Student: The target is the DUF1024 family protein from Mammaliicoccus sciuri.

Target sequence: MEYEFKDTIVAELTSLGMQYNSNAHYEMADEVEDIYAKAKVFDEIVNLRNNHYFYSKTSSGTPIKVINTKPFGREVNHLINKNGYMEDK

Starting minibinder: SDEEEMRILKARVQNMHRWARRQHRETGRKVSRVQLDVFLGFANRLVRLLRENGRPDDLRETLRIIRDVEDLHNQ

Structure prediction before any mutation:
């Protein structure tokens, strides 16, 4: 459930940085870590959405899943801010 | 040979050290845990070779670099 390859990719890029005297590979490793950090926040948003479903009825009586958008939106905004992506303008 | 390997590893350890110091100075970014683990793999192999080959001055400097990079991770 973790990102299986993140540590391996970062380790290999860092090793290449050391092997070839290459700051670019260290910078690539940092970028990979940043991307995986954002991916983990997305996974949390998915979990929030899955915990904000409720069932409602159509006119035919068939239940459909709907998102309780107001508390979901508030929790998503909180999550983004909590992870360091604060509003800056 | 051991001599060639020590030369290569010394350059790698010094390169990572310079990068880590520059990044911290310019951006405040820390050495990550994964980056530290890779660095320590190279640095500890260098330490072993320096001990086996009787290089006390280089060993002392390498141990100082290891501590400094660890500090940059823990900042």
């Amino acid at each position: 459930m973790e990102y299986e390859f993140k540590d391996t990719i970062v380790a290999e890029l860092t090793s290449l940085g050391m092997q070839y005297n290459s700051n670019a590979h260290y910078e690539m490793a940092d970028e990979v870590e940043d991307i995986y950090a954002k991916a983990k926040v997305f996974d949390e948003i998915v979990n929030l959405r899955n915990n904000h479903y409720f069932y409602s009825k159509t006119s035919s009586g068939t239940p459909i899943k709907v998102i309780n958008t107001k508390p979901f939106g508030r929790e998503v905004n909180h999550l983004i801010n909590k992870n360091g992506y604060m509003e800056d303008k | 040979s051991d001599e060639e390997e020590m030369r290569i590893l010394k350059a790698r350890v010094q390169n990572m050290h310079r990068w880590a110091r520059r990044q911290h100075r310019e951006t405040g970014r820390k050495v990550s845990r994964v980056q530290l683990d890779v660095f320590l793999g190279f640095a500890n192999r260098l330490v072993r070779l320096l001990r086996e080959n009787g290089r006390p001055d280089d060993l002392r400097e390498t141990l100082r670099i290891i501590r400094d990079v660890e500090d940059l991770h823990n900042q």

Tutor: All the structures and binding effects we discuss come from computation, not measurement.

Student: The first step makes N15H and W19F in the binder's first helix, with V34A and Q35M in its second. What do the old residues touch?

Tutor: On the target, N15 meets N21, W19 covers N23, Y26 and D30, and V34 meets D7, V10 and A11. Q35 rests on T14 and hydrogen-bonds to D30. Predicted affinity decreases sharply, and no reliable pose emerges. Methionine cannot donate that hydrogen bond, which may contribute. The starting design remains the reference.

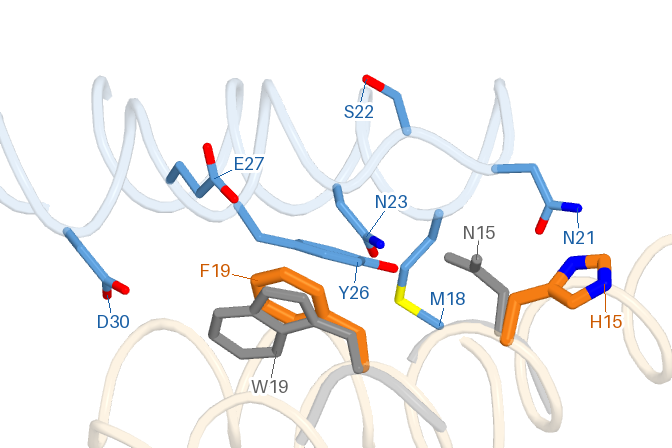
N15H and W19F overlaid on the reference pose near target N21, N23, Y26 and D30, with old side chains gray, new ones orange and target residues blue. Each close-up shows one of several predicted models, with close polar atoms joined by dashes; the description keeps to bonds found in a majority of the models.

Student: What about N15H with W19V, changing just the residues against target N21 and the Y26 patch?

Tutor: This is far inferior by the score, with no dependable placement. Valine has much less reach than tryptophan and could leave Y26 uncovered, though the histidine may also matter.

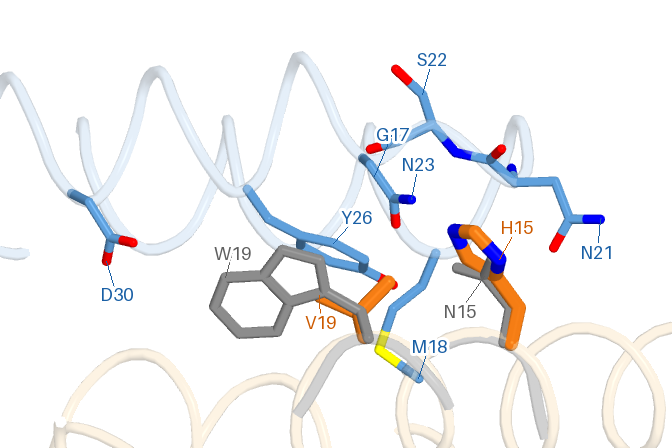
N15H and W19V on the reference pose, beside target N21, N23 and Y26.

Student: Next come M16W in the first helix and F39R in the second.

Tutor: Binder M16 lies against target T14, M18 and Y26, while F39 only grazes M18. The pair brings a large predicted loss and an uncertain pose. Tryptophan may be too bulky here, or arginine's charge may suit the nonpolar M18 poorly.

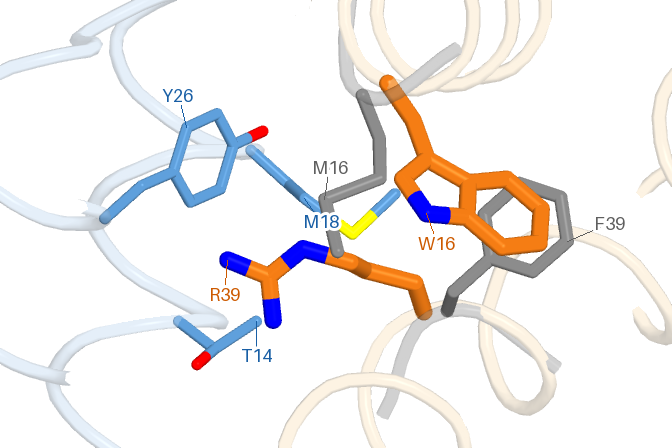
M16W and F39R overlaid near target T14, M18 and Y26.

Student: And R22L with V34A?

Tutor: R22, in the binder's first helix, brushes target N23, and V34 sits on D7, V10 and A11. Together the edits are predicted to be very damaging. There is no trustworthy complex to inspect, and the old contacts don't tell us which edit matters.

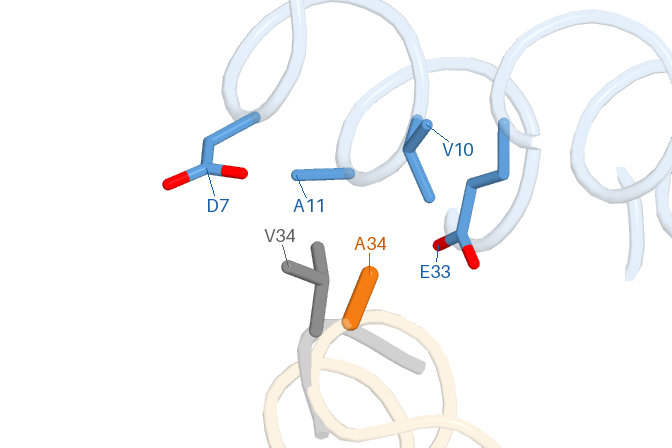
V34A on the reference pose, facing target D7, V10 and A11.

Student: The next step combines R12Y, R29E, S32Y and F42K. Where are those?

Tutor: R12 in the first helix touches target M18 and Q19, and F42 in the second touches M18. In the connecting loop, R29 lies against target D30 and forms a salt bridge with D34, while S32 hydrogen-bonds to E33. The set is expected to reduce affinity greatly, and the pose is unresolved. Glutamate facing acidic residues is one plausible cause, and lysine beside M18 another.

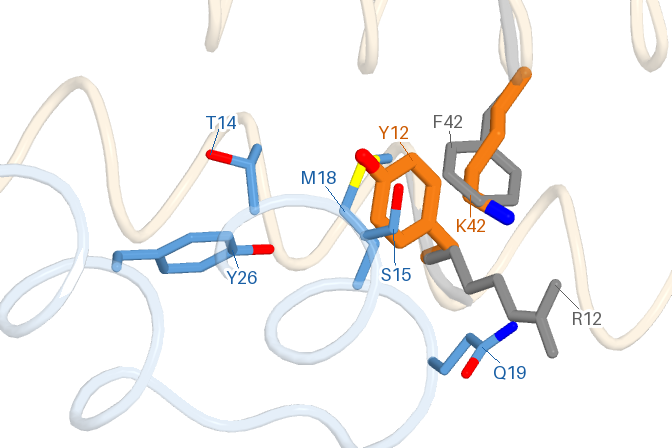
R12Y and F42K overlaid near target S15, M18 and Q19.

Student: How do N15E and R22E fare, replacing the binder residues next to target N21 and N23?

Tutor: They give a steep predicted loss, with no settled pose. Both make the binder more negative, which might be unfavorable near the target's acidic E27 and D30.

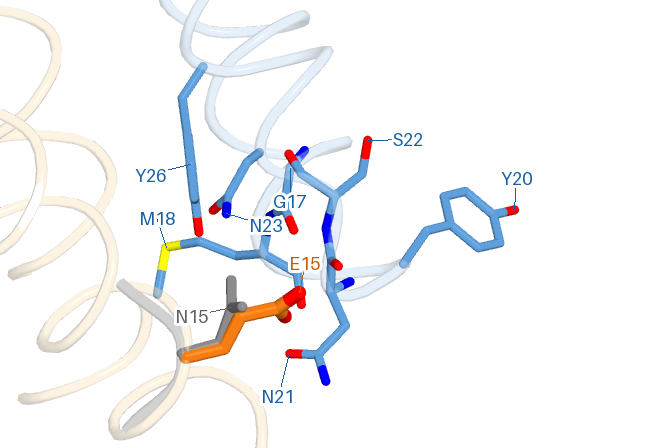
N15E on the reference pose, near target N21, S22 and N23.

Student: Then R12Y, M16Q, R29M and V34A together?

Tutor: R12 and M16 both touch target M18, R29 pairs with D34, and V34 covers the V10 area. Predicted affinity falls a long way, and the binder has no convincing placement. Losing the loop's salt bridge could contribute, as could putting a polar amide on a largely nonpolar patch.

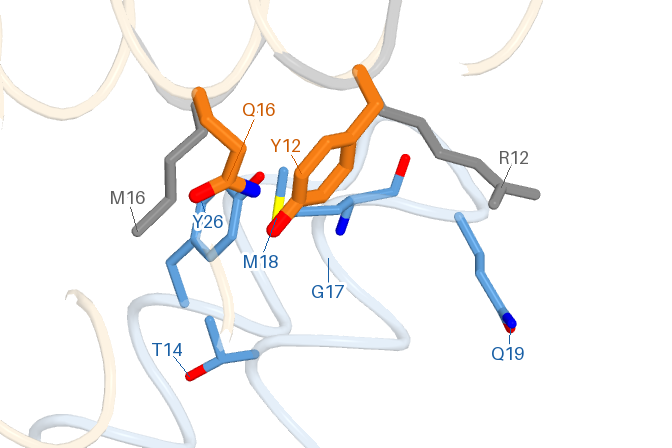
R12Y and M16Q overlaid by target M18, Q19 and Y26.

Student: What happens with M16K, R18E, Q35M and F39Y?

Tutor: Binder M16 and, lightly, F39 touch target M18, and Q35 bonds to D30. R18, in the binder's first helix, has no consistent partner. The variant is much inferior by the score and lacks a reliable pose. It may suffer from placing a charge against M18, or from giving up the bond to D30.

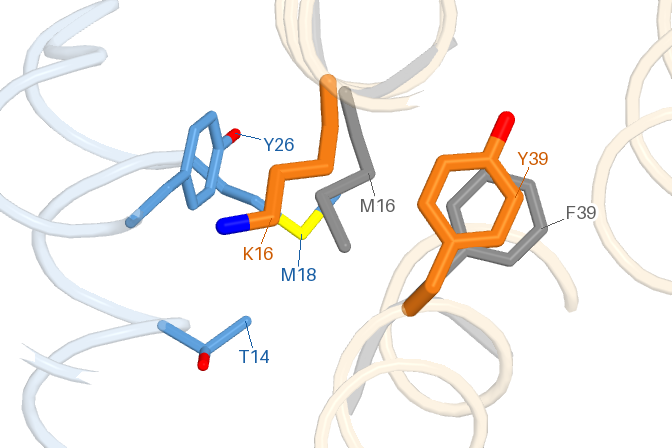
M16K and F39Y on the reference pose, near target T14, M18 and Y26.

Student: Now R12Y, N15R, R18F and V34I.

Tutor: R12 meets target M18 and Q19, N15 meets N21, R18 has no lasting contact, and V34 sits by V10 and A11. The combination is predicted to be severely damaging, leaving the binding mode unclear. Crowding from larger side chains is possible, but no single edit can be blamed.

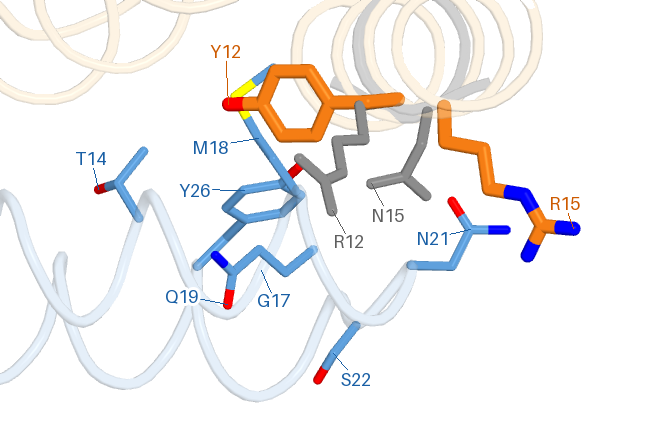
N15R and R12Y overlaid near target M18, Q19 and N21.

Student: What about R12Q and M16V, where both old side chains lie on target M18?

Tutor: Predicted affinity drops heavily, and no pose is dependable. Valine is short and favors helices less than methionine, so it might fail to span target M18 and Y26. This step can't separate its effect from the glutamine's.

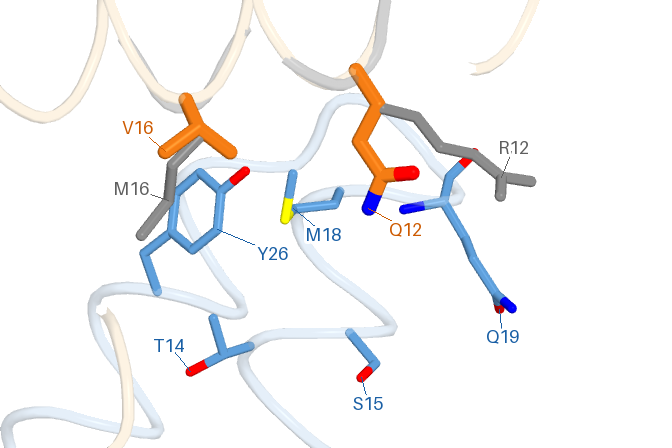
R12Q and M16V on the reference pose, beside target M18, Q19 and Y26.

Student: And R29H with F42M?

Tutor: R29 makes the salt bridge to target D34, and F42 rests on M18. The result is a major predicted loss without a credible pose. Histidine is shorter than arginine and mostly neutral, so it probably replaces the bridge poorly. Losing the ring at binder position 42 may add to that.

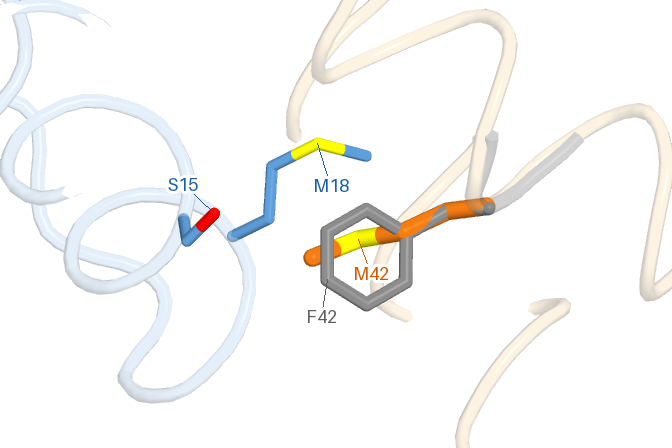
F42M overlaid next to target S15 and M18.

Student: Next, R12L and R29Y replace the arginines that face target M18 and Q19, and D30 and D34, respectively.

Tutor: These are expected to reduce affinity markedly, with the placement left in doubt. Removing two positive charges could weaken attraction to this acidic surface, and tyrosine cannot form a salt bridge.

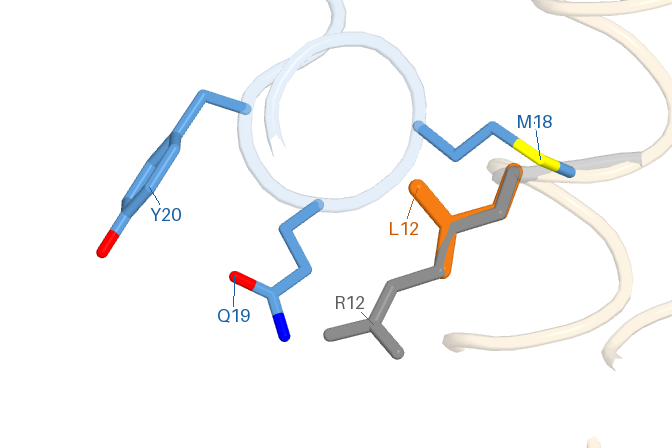
R12L on the reference pose, near target M18, Q19 and Y20.

Student: How about Q35K and F39M, both in the second helix?

Tutor: Q35 touches target T14 and hydrogen-bonds to D30, while F39 skims M18. Predicted affinity increases, and this becomes the reference. K35 lies along target V10, T14, A29 and D30 and forms salt bridges with D30 and E33, while M39 touches T14. Lysine seems well matched, with a carbon chain for packing and a charged tip for the acids, though the methionine may share the credit.

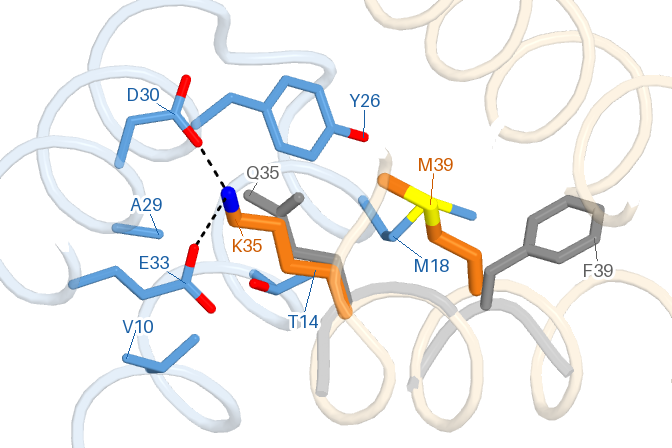
Q35K and F39M among target V10, T14, M18, D30 and E33.

Student: From that design, what do R29I and V38I do?

Tutor: Binder R29 now bridges to target D30, E33 and D34, and V38 in the second helix nestles against A11, T14 and S15. The variant is far inferior by the score, with no firm pose. Isoleucine cannot pair with acids, and at position 38 its extra carbon may crowd a close fit.

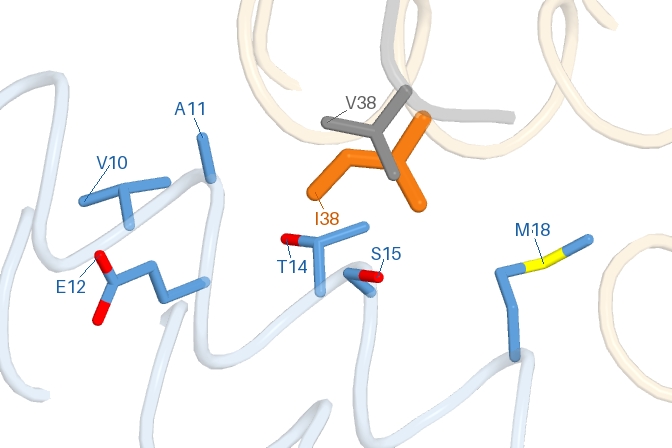
V38I overlaid against target A11, T14 and S15.

Student: And K35N with F42Y?

Tutor: K35 holds its bridges to target D30 and E33, and F42 contacts M18 and Q19. The pair is predicted to be highly damaging, and the modelled pose is unreliable. Asparagine lacks lysine's reach and charge, a likely cost, although tyrosine's added hydroxyl cannot be ruled out.

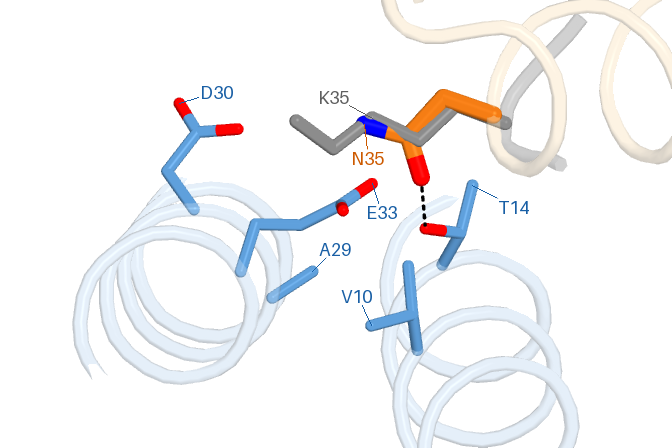
K35N near target V10, T14, D30 and E33.

Student: Next is R12Q with M39F, which restores the original phenylalanine.

Tutor: R12 lies against target M18 and Q19 and hydrogen-bonds to their backbone, while M39 touches T14. This is a predicted gain, and both edits carry forward. Q12 keeps the M18 contact and the bond to Q19's backbone, and F39 rests on M18. Binder M16 gains contact with T14, while K35 stops packing against D30 but retains its salt bridge. A backbone bond needs no charge, which may be why glutamine serves.

Student: So R12Q can belong to either a predicted loss or a predicted gain?

Tutor: Yes. Earlier it came with M16V and without K35, so its companions matter.

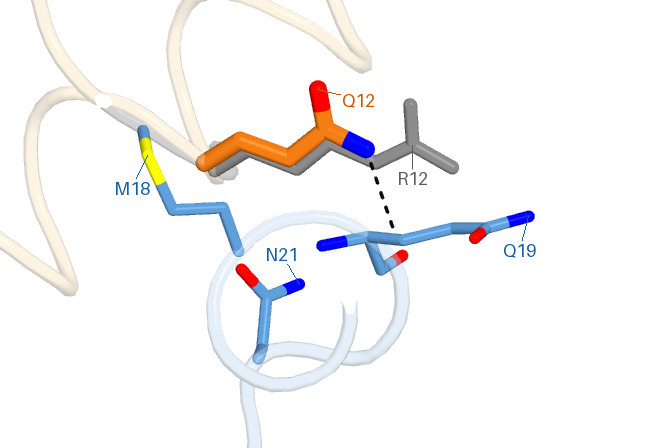
R12Q beside target M18, Q19 and N21.

Student: What about W19L, R29H, S32R and K35N?

Tutor: W19 covers target N23, Y26 and E27. R29 and K35 bridge to the acidic cluster, and S32 hydrogen-bonds to E33. Predicted affinity decreases steeply, with no clear binding mode. The new arginine apparently cannot make up for the combined removal of the original charges, the serine and the ring.

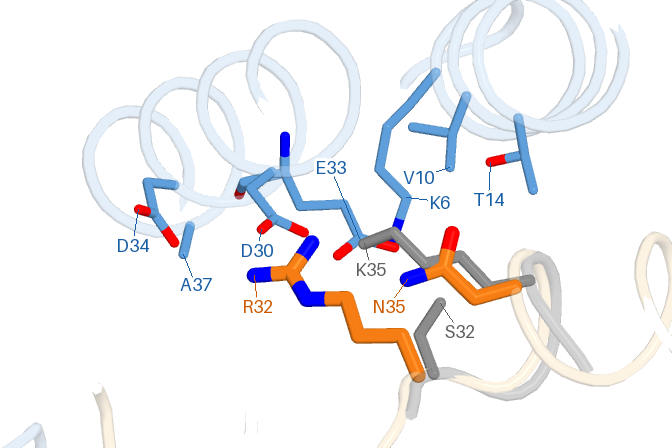
K35N and S32R on the reference pose, near target D30, E33 and D34.

Student: Now N15R and F42L, where the old residues touch target N21, and M18 and Q19, respectively?

Tutor: That is a large predicted loss, so the reference stands. R15 touches target N21 and adds a hydrogen bond to it, but L42 contacts only M18. Binder Q12 also loses its bond to Q19's backbone, and R29 its bridge to E33. Either edit might shift the binder enough to cost more than the new bond provides.

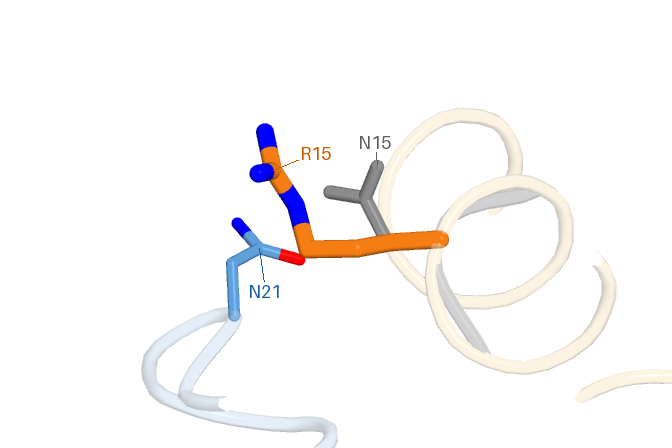
N15R next to target N21.

Student: What do A11G, M16F, W19Y and V34A do together?

Tutor: In the binder's first helix, A11 barely reaches target N21, M16 touches T14, M18 and Y26, and W19 covers N23, Y26 and E27. V34 meets D7, V10 and A11. The set is superior by the score and becomes the reference.

Y19 keeps tryptophan's partners and adds packing and a hydrogen bond with target D30. F16 rests on M18 and Y26, giving up T14, and binder N15 gains a hydrogen bond to N23. A34 retains D7 and V10 but loses target A11, while G11 still just grazes N21. Tyrosine's polar tip and phenylalanine's fit are plausible reasons, though neither is isolated. V34A, seen before only in predicted losses, is evidently tolerated in this company.

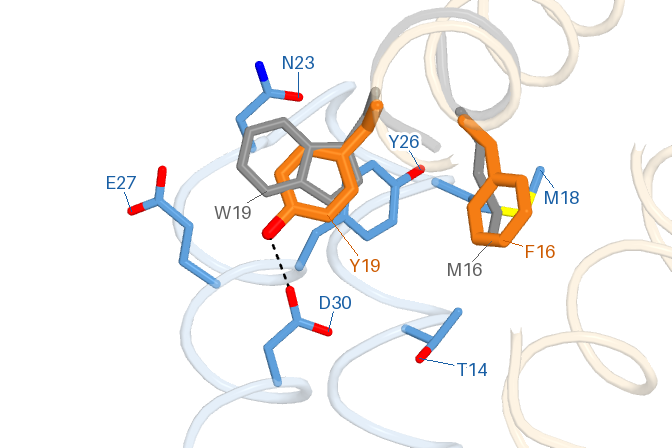
W19Y and M16F near target M18, N23, Y26, E27 and D30.

Student: Which design is best overall?

Tutor: This last one, which is far superior to the start by the score and has a confidently predicted interface. It carries A11G, R12Q, M16F, W19Y, V34A and Q35K.

Final sequence: SDEEEMRILKGQVQNFHRYARRQHRETGRKVSRAKLDVFLGFANRLVRLLRENGRPDDLRETLRIIRDVEDLHNQ

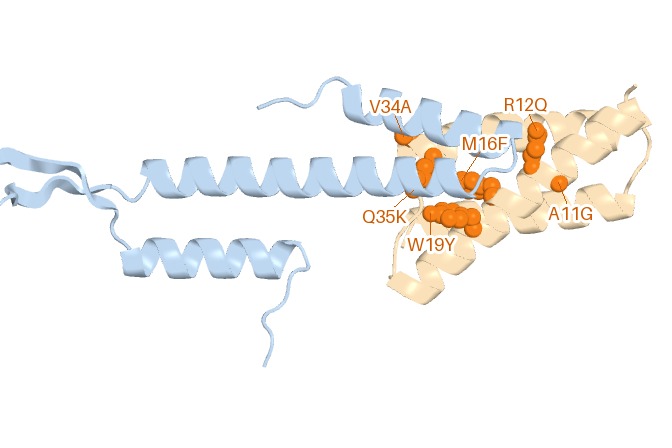
The final complex, with the target pale blue, the binder pale orange and side chains that differ from the start as orange spheres.

Student: What does this target want from a binder?

Tutor: The predictions favor long, positive side chains at binder positions 29 and 35, facing the target's acidic D30, E33 and D34, with S32 bonding to E33. They favor phenylalanines at 16, 39 and 42 around target M18, and a ring with a hydrogen-bond donor at 19, lying on Y26 and reaching D30. The amides Q12 and N15 suit the target's Q19 backbone and its N21 and N23, while compact A34 and V38 fit along the helix from D7 to S15.

The predictions argue against removing the positive charge at 29 or 35, adding charges at 16, 39 or 42, or putting small aliphatic residues at 19. Every step changes several residues at once, so these preferences are inferences about combinations.